# Side-chain changes in a nanobody against a Desulfococcus thioesterase

The starting design is a 126-residue nanobody, modelled with all three CDR loops against a thioesterase superfamily protein from Desulfococcus.

Target: MEHPEESTAQEFTVDIDVRFRDLDAMGHVNNAVYFTYFEEGRKYFFYHLMQSQSAADFPFILARAECDYRRPIQLADPLSLRMHVSEMGGKSFILTYRLVHREDPSIVFATGKTVQVSYDYANQRTMTTSPEIRAKLAPYTAADAAR

Starting design: QVQLVESGGGPVEAGGSLRLSCAASGRTFGIVSFAWFRQAPGKEREFLSVLQLIFNKISIADSVKGRFTMSRDPAKITVYLQMNGLKPEDTAVYYCAAGPRFSSRLKTPESYFDDWGQGTQVTVSS

In silico complex, binder last:
């Protein structure tokens, strides 16, 4: 187990509220809805980083998303989504997510990853992640991922 | 590390007003929210207000709604608590707190805040 000072990455954390319409007939959150929770947290993370009022200003496209389901989520479960940057490439970065119980983070409902690629919408091509964006991501980047 | 410094406390007569300030310094870009709490002698710490920097959303505790307002200086990492119509029961140490968690909740637990100021005393005489 890594020592906390050795990790040094800041987490960005968002409360997630389960909605009645998120549930399937079994009373559990539908597997696809977990990705909408990741998207919600990622959206607020980008608003924070970019200090932007519009999602249209985010110069990223999503290339991949994955989720590992650990525990079913029920309506009354108080959720917290914790995220950090686990890999940093030239054009892309990986966000790692932990969907946990809000009051006991050792209770993990799901983990996930998304790959964001820097994208120039005006020219419709991928691009190298700018130094400004790299600097904003750095506090949230795990030490071994920043290489 | 984030340092929070409260100011603006002191004695005030009932019915009067005070404006508390909280200036943040250090590693401040990780701050997502600011809050005000207070603690009266012999009582548990009480949530008063929270500002979410994302969209500048402010929530005020029902017990002080209409009398207290929270705001920020858009040019600085400084938040304020304006307290009007002060009563003797408002006598307490007032704390500023800051943390990295975004929440849409109206009342935010103490556990959401990693950094706390030393507090400023407000004493309301009758």
């Amino acid at each position: 187990m890594e020592h906390p000072e050795e990790s040094t990455a800041q987490e960005f954390t968002v409360d997630i509220d389960v909605r009645f319409r998120d549930l399937d007939a079994m009373g559990h959150v539908n597997n696809a809805v977990y990705f909408t929770y990741f998207e919600e947290g990622r959206k607020y993370f980008f608003y924070h980083l970019m200090q932007s009022q519009s999602a249209a200003d985010f110069p990223f496209i999503l290339a991949r998303a994955e989720c590992d389901y650990r525990r079913p989520i029920q309506l009354a479960d108080p959720l917290s989504l914790r995220m950090h940057v686990s890999e940093m490439g030239g054009k892309s970065f990986i966000l790692t997510y932990r969907l946990v119980h809000r009051e006991d983070p050792s209770i993990v409902f799901a983990t996930g990853k998304t790959v964001q690629v820097s994208y120039d919408y005006a020219n419709q091509r991928t691009m190298t992640t700018s130094p400004e964006i790299r600097a904003k991501l750095a506090p949230y980047t795990a030490a071994d991922a920043a290489r | 590390q984030v340092q929070l410094v409260e100011s603006g406390g002191g004695p005030v007569e009932a019915g009067g007003s005070l404006r508390l300030s909280c200036a943040a310094s250090g590693r401040t870009f990780g701050i997502v929210s600011f809050a005000w709490f207070r603690q009266a002698p012999g009582k548990e710490r009480e949530f008063l207000s929270v500002l979410q920097l994302i969209f500048n959303k402010i929530s005020i505790a029902d017990s002080v709604k209409g009398r207290f307002t929270m705001s920020r200086d858009p040019a600085k990492i400084t938040v304020y608590l304006q307290m009007n119509g002060l009563k003797p029961e408002d006598t307490a140490v007032y704390y500023c707190a800051a943390g990295p968690r975004f929440s849409s909740r109206l009342k935010t637990p103490e556990s959401y805040f990693d950094d706390w100021g030393q507090g400023t005393q407000v004493t309301v005489s009758s």

Numbering is sequential along each chain and follows no antibody scheme. All structures and outcomes are computed, and none comes from an assay.

In CDR3, Phe102 forms backbone hydrogen bonds with target strand residues Thr13 and Asp15, while binder Ser103, Arg105 and Tyr112 converge on that same aspartate. Phe29 and Val32 of CDR1, with Ile54 and Phe55 of CDR2, cover a largely aromatic target surface comprising Phe12, Tyr44, Tyr47, His48 and Pro139. Each mutant is built on, and compared with, the best design so far, the incumbent.

## V32F/I54V/R101S

Binder Val32 and Ile54 both rest against target Phe12 and His48, while binder Arg101 lies on target Thr13. Changing them to Phe, Val and Ser gives a mutant that ranks far lower. No reliable pose emerges. Reshaping two residues on one patch may spoil the fit, but no single change can be blamed.

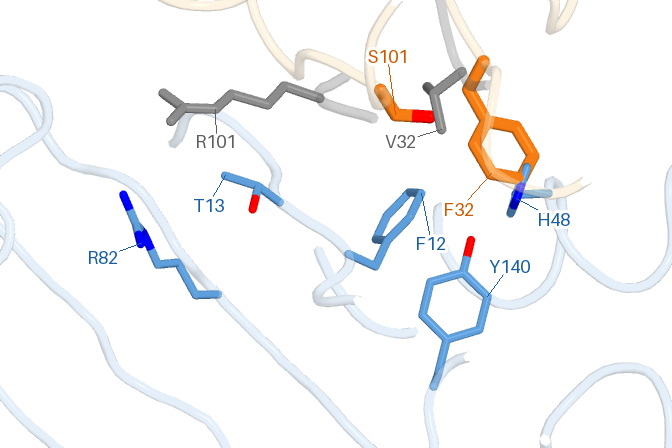
V32F and R101S are overlaid on the earlier pose near target Phe12, Thr13 and His48, with old side chains gray, new ones orange and target residues blue. The close-ups each come from a single predicted structure, whose polar contacts are dashed; the description keeps to bonds found in a majority of the models.

## V32L/I54Y

Both binder residues facing target Phe12 and His48 grow, Val32 to Leu and Ile54 to Tyr. This is predicted to be very damaging. The nanobody's placement becomes uncertain, possibly because the two larger side chains crowd their shared patch.

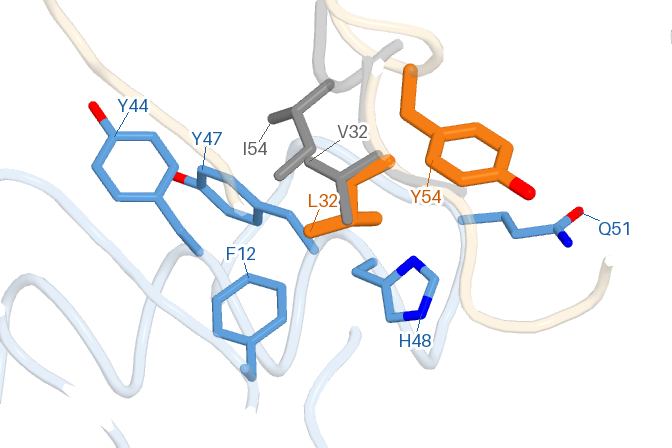
I54Y and V32L are shown with target Phe12, Tyr44, Tyr47 and His48.

## R105N/Y112D

Target Asp15 receives a salt bridge from binder Arg105 and a hydrogen bond from binder Tyr112. Substituting Asn and Asp is expected to hurt severely. No dependable complex results. Removing a positive partner and adding an acid near that aspartate is a plausible cause.

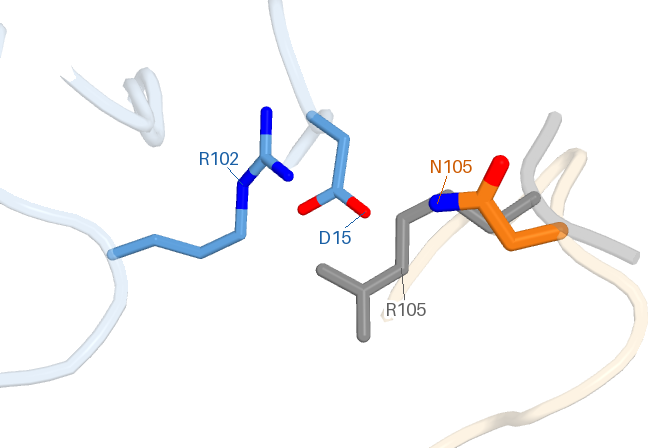
R105N is overlaid on the earlier pose beside target Asp15 and Arg102.

## F55Y/F102N/Y112T

Three binder aromatics change: Phe55, which touches target Tyr47; Phe102, on target Val14 and Tyr44; and Tyr112, on target Asp15. The mutant ranks far below the incumbent and cannot be placed reliably. Losing both CDR3 rings may remove packing that supports the strand pairing.

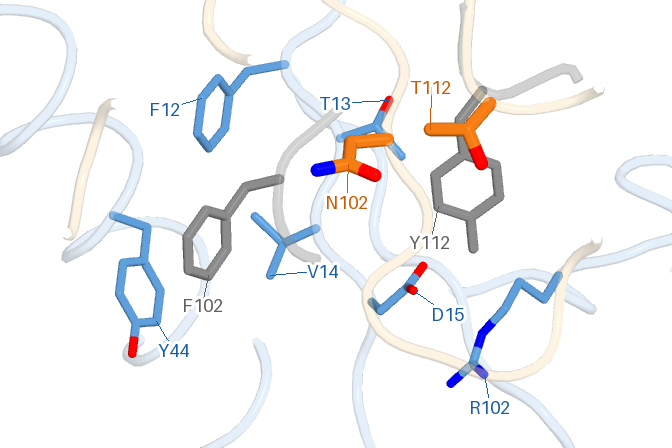
F102N and Y112T are overlaid on the earlier pose near target Val14, Asp15 and Tyr44.

## I54T

Binder Ile54, nestled among target Phe12, Tyr44 and His48, becomes Thr. This change alone is predicted to be highly damaging and leaves the pose unresolved. Threonine keeps the branched shape but is shorter and polar, suggesting that these rings need a fuller hydrophobic partner.

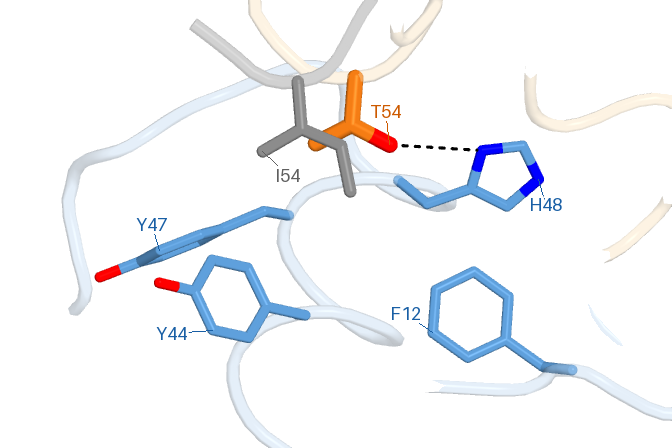
I54T is shown among target Phe12, Tyr44, Tyr47 and His48.

## F55E/Y112E

Glutamate replaces binder Phe55, against target Tyr47, and binder Tyr112, bonded to target Asp15. The pair ranks much lower, with no trustworthy pose. Either acid could be responsible, since one would face an aromatic surface and the other a like charge.

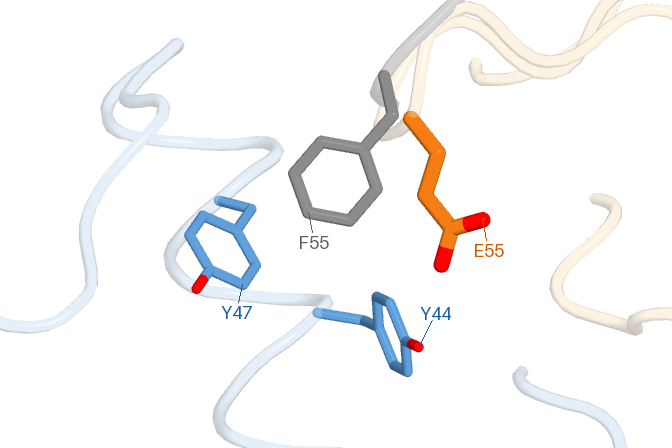
F55E is overlaid on the earlier pose beside target Tyr44 and Tyr47.

## I54T/Y112H

Thr again replaces binder Ile54 on the target's aromatic patch, while His replaces binder Tyr112 beside target Asp15. The combination is expected to hurt greatly, and its pose is uncertain. I54T was very damaging alone, so little can be inferred about the histidine.

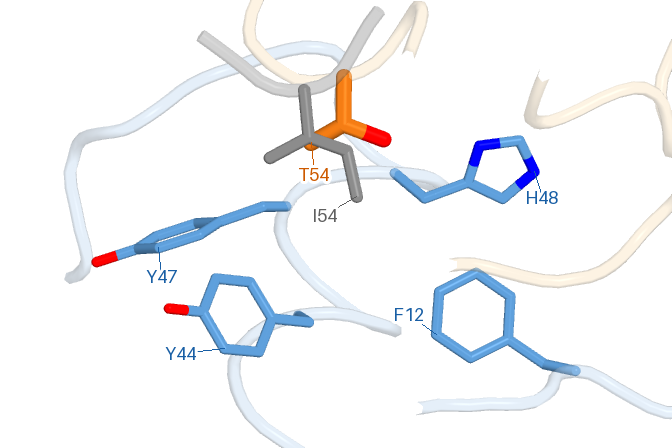
I54T appears with target Phe12, Tyr44, Tyr47 and His48.

## F55L

Binder Phe55, whose ring leans on target Tyr47, becomes Leu. The mutant ranks higher and becomes the incumbent.

Leu55 contacts target Tyr44 as well as Tyr47. Binder Ile54 gains packing with target Tyr47 and a backbone hydrogen bond to target Gln53, and binder Phe29 reaches target Tyr140, although binder Val32 leaves target Phe12. A smaller hydrophobic side chain may let CDR2 settle more snugly against the helix.

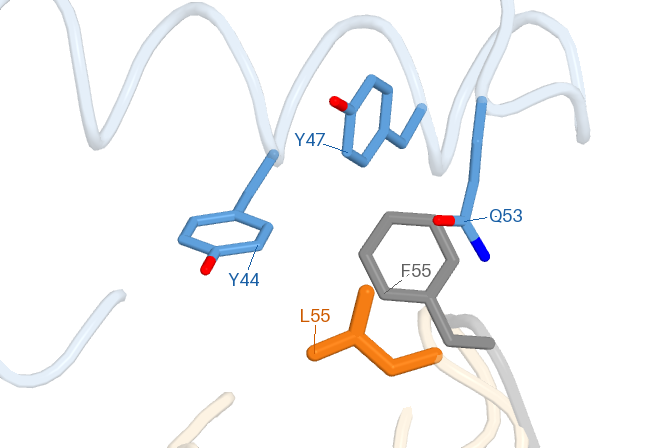
F55L is shown with target Tyr44, Tyr47 and Gln53.

## V32L/Y112E

Binder Val32, now resting on target His48, becomes Leu, and binder Tyr112, on target Asp15, becomes Glu. The prediction is strongly unfavorable and offers no reliable pose. Repulsion between the acids is plausible, but its effect cannot be separated from the leucine's.

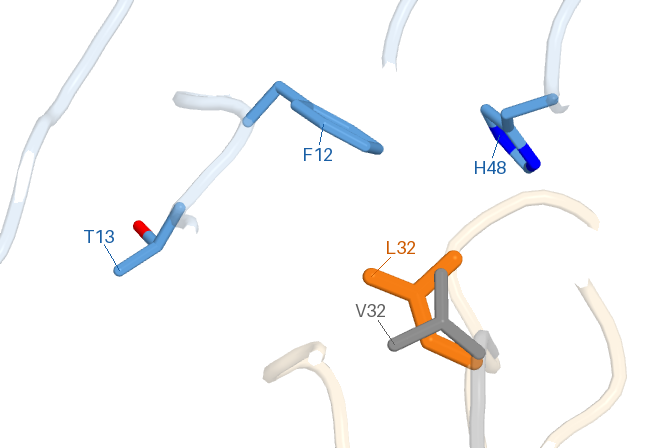
V32L is shown near target Phe12, Thr13 and His48.

## V32L

Here only binder Val32, against target His48, changes to Leu. The mutant ranks far lower, and its placement is unresolved. Both residues are hydrophobic, so leucine's extra length or different branching probably suits this site poorly.

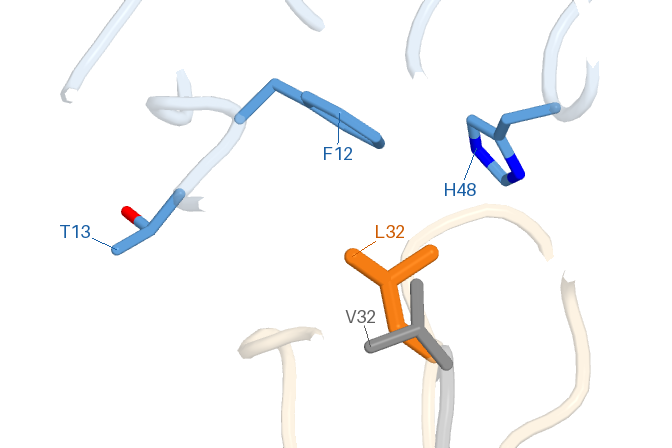
V32L appears beside target Phe12, Thr13 and His48.

## P100S/K107Y

In CDR3, Pro100 only grazes target Thr13, and Lys107 makes no lasting target contact. Changing them to Ser and Tyr is predicted to be highly advantageous, and both are carried forward.

Neither new residue adds a contact. Binder Arg101 is no longer close to the like-charged target Arg82, but binder Val32 loses its packing on target His48, and binder Ile54 its bond to target Gln53. These contacts do not readily explain so large a gain, which may reflect an altered loop conformation.

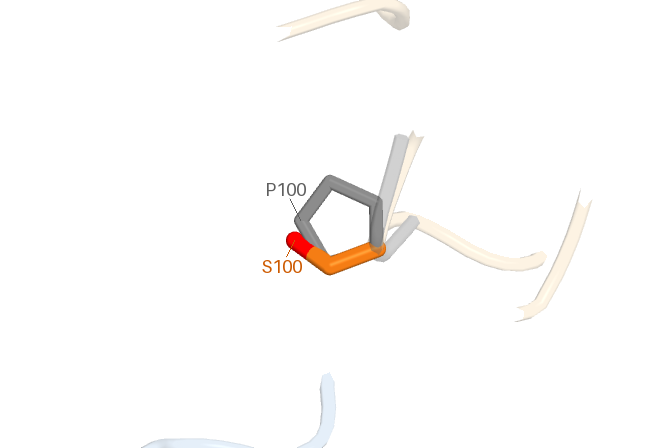
P100S is shown with no target residue close enough to draw.

## R27Y/F102L

Binder Arg27, which brushes target Gln10, becomes Tyr, and binder Phe102, seated on target Val14 and Tyr44, becomes Leu. This mutant ranks far below the incumbent and lacks a dependable pose. Leucine could make the same backbone bonds, so the missing ring is a likely cause, though R27Y may contribute.

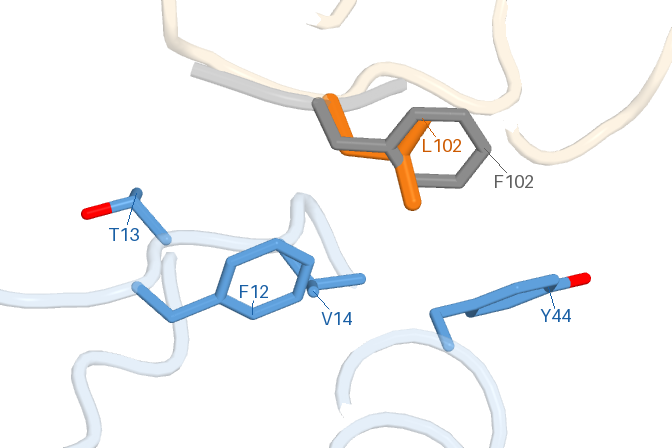
F102L is shown with target Phe12, Thr13, Val14 and Tyr44.

## I54V/L55T/R105L

In the incumbent, Ile54 contacts target Phe12, Tyr47 and His48; Leu55 skims target Tyr44 and Gln53; and Arg105 now pairs with target Asp17. Replacing them with Val, Thr and Leu is expected to hurt badly. The pose is uncertain, perhaps because hydrophobic bulk and a salt bridge are removed together.

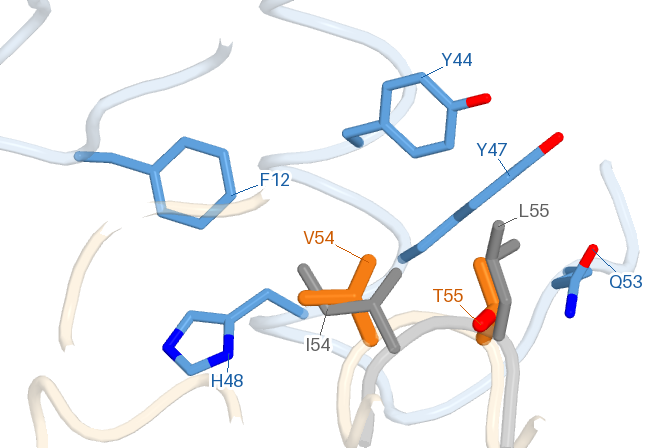
I54V and L55T are shown with target Phe12, Tyr44, Tyr47, His48 and Gln53.

## F29G/V32L/Y112G

Glycine replaces binder Phe29, on target Pro139 and Tyr140, and binder Tyr112, on target Asp15. Binder Val32, lightly touching target Phe12 and His48, becomes Leu. Together the changes are predicted to be very damaging. Leu32 packs against both of those neighbors, but neither glycine holds a contact, suggesting that two aromatic anchors are lost.

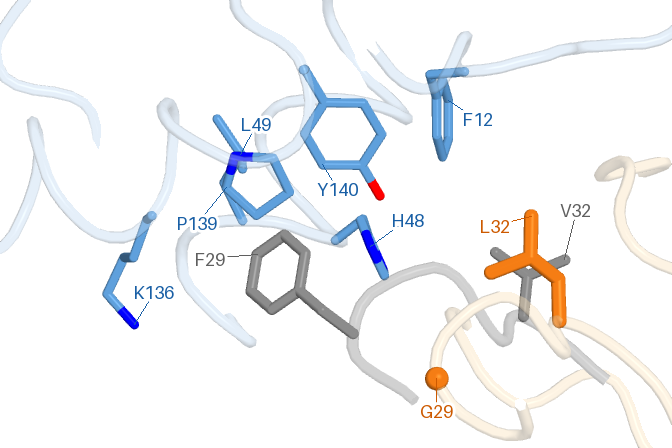
F29G and V32L are shown with target Phe12, His48, Pro139 and Tyr140.

## G30R/Q52N/S104R

Binder Gly30 only skirts target Gln10, His48 and Tyr140, and binder Ser104 just reaches target Tyr44. Both become Arg, while binder Gln52, with no stable contact, becomes Asn. The set is expected to help, and this mutant takes over as incumbent.

Arg30 lies along target Gln10 and hydrogen-bonds to it. Arg104 packs against target Tyr44 and forms salt bridges with target Asp17 and Glu40, while binder Asn52 stays off the target. Matching that acidic pair is an attractive explanation, although no change is tested alone.

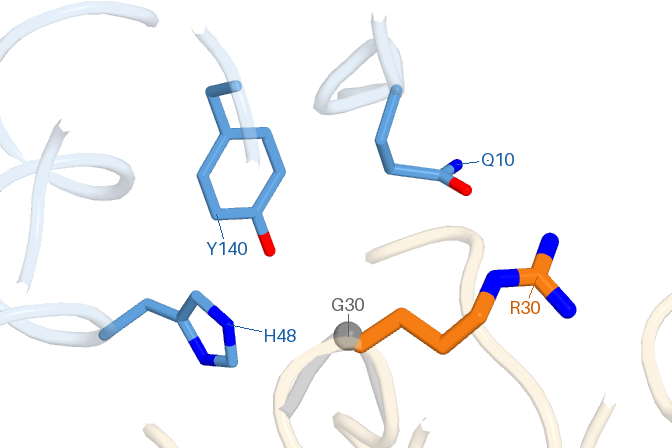
G30R is shown with target Gln10, His48 and Tyr140.

## I58T/F113Y

Binder Ile58 and Phe113, neither in regular contact with the target, become Thr and Tyr. The changes are predicted to be tolerated, ranking about the same, and are not kept. Both positions remain outside the interface. Binder Arg30 loses its hydrogen bond to target Gln10, suggesting that this bond is dispensable.

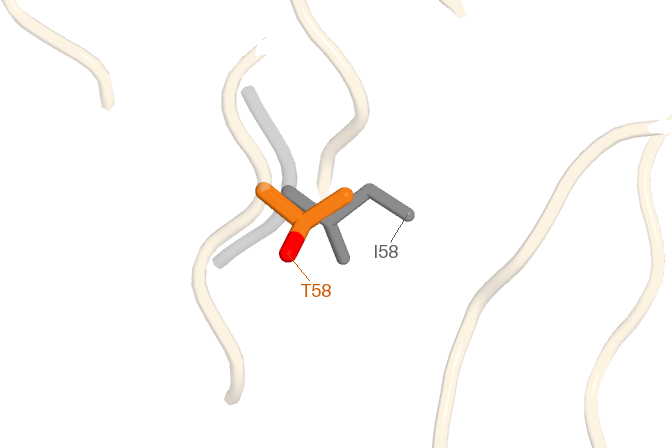
I58T is shown with no target residue near enough to draw.

## R30S/I58T/S100L

Binder Arg30, bonded to target Gln10, becomes Ser; noncontacting Ile58 becomes Thr; and Ser100, grazing target Thr13, becomes Leu. The mutant ranks lower.

Ser30 still touches target Gln10 but without the hydrogen bond, and binder Thr58 and Leu100 make no steady contact. Binder Phe29 gains a backbone bond to target Tyr140, yet binder Tyr112 lets go of target Asp15. That loss hints at a disturbed CDR3, though the responsible change is not isolated.

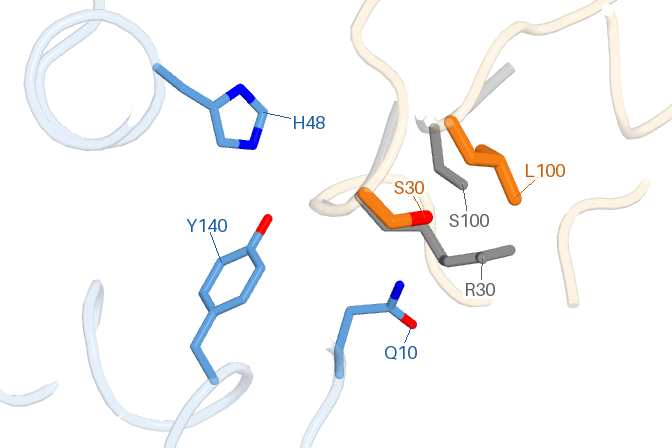
R30S and S100L are shown with target Gln10, His48 and Tyr140.

## V32L/I58T/Y112E

Leu replaces binder Val32 on target His48, Thr replaces noncontacting Ile58, and Glu replaces binder Tyr112 on target Asp15. The result ranks far lower.

Leu32 reaches target Phe12 and His48, but binder Glu112 brings a like charge close to target Asp15. Binder Arg105 gains a salt bridge to that aspartate, while binder Arg104 leaves target Tyr44. Both charge repulsion and the previously damaging leucine may contribute.

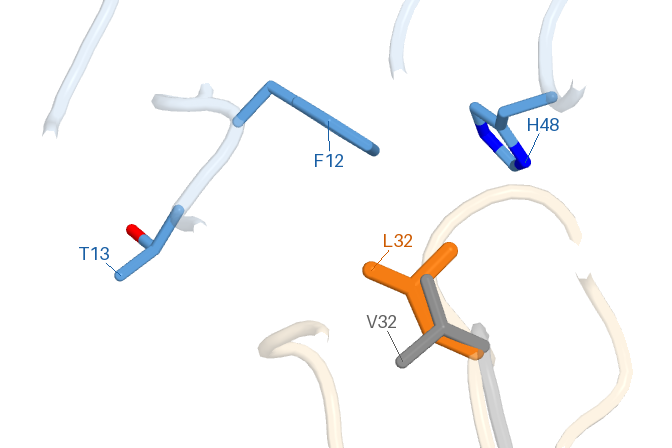
V32L is drawn with target Phe12, Thr13 and His48.

## The final design: G30R/Q52N/F55L/P100S/S104R/K107Y

The best design combines F55L, P100S/K107Y and G30R/Q52N/S104R. It ranks far higher than the start, with a confidently predicted interface.

Final design: QVQLVESGGGPVEAGGSLRLSCAASGRTFRIVSFAWFRQAPGKEREFLSVLNLILNKISIADSVKGRFTMSRDPAKITVYLQMNGLKPEDTAVYYCAAGSRFSRRLYTPESYFDDWGQGTQVTVSS

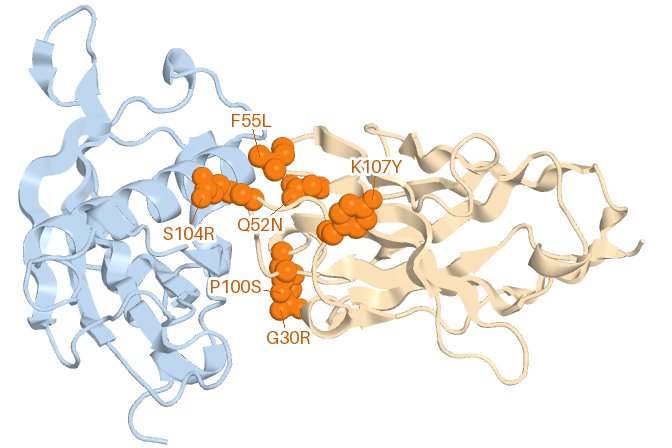
The final complex shows the target in pale blue, the binder in pale orange and side chains that differ from the start as orange spheres.

## What this target wants from a binder

The predictions favor a CDR3 paired with the target strand at Thr13 and Asp15, with aromatic Phe102 for packing and Ser103 and Tyr112 as hydrogen-bond partners for the aspartate. On the target's aromatic surface, they favor binder Phe29, compact Val32 and hydrophobic Ile54, with Leu preferred to Phe at 55. Single changes support the preferences at 32, 54 and 55, while the rest are inferred from contacts and combined changes.

Also favored, as groups, are binder Ser100 with Tyr107, which make little or no contact, and Asn52 with two arginines: Arg30 toward target Gln10 and Arg104 toward target Asp17 and Glu40.

The predictions argue against Leu at binder position 32 and Thr at 54. With less certainty, they also argue against acids at 55 or 112 and against removing the rings at 29, 102 or 112.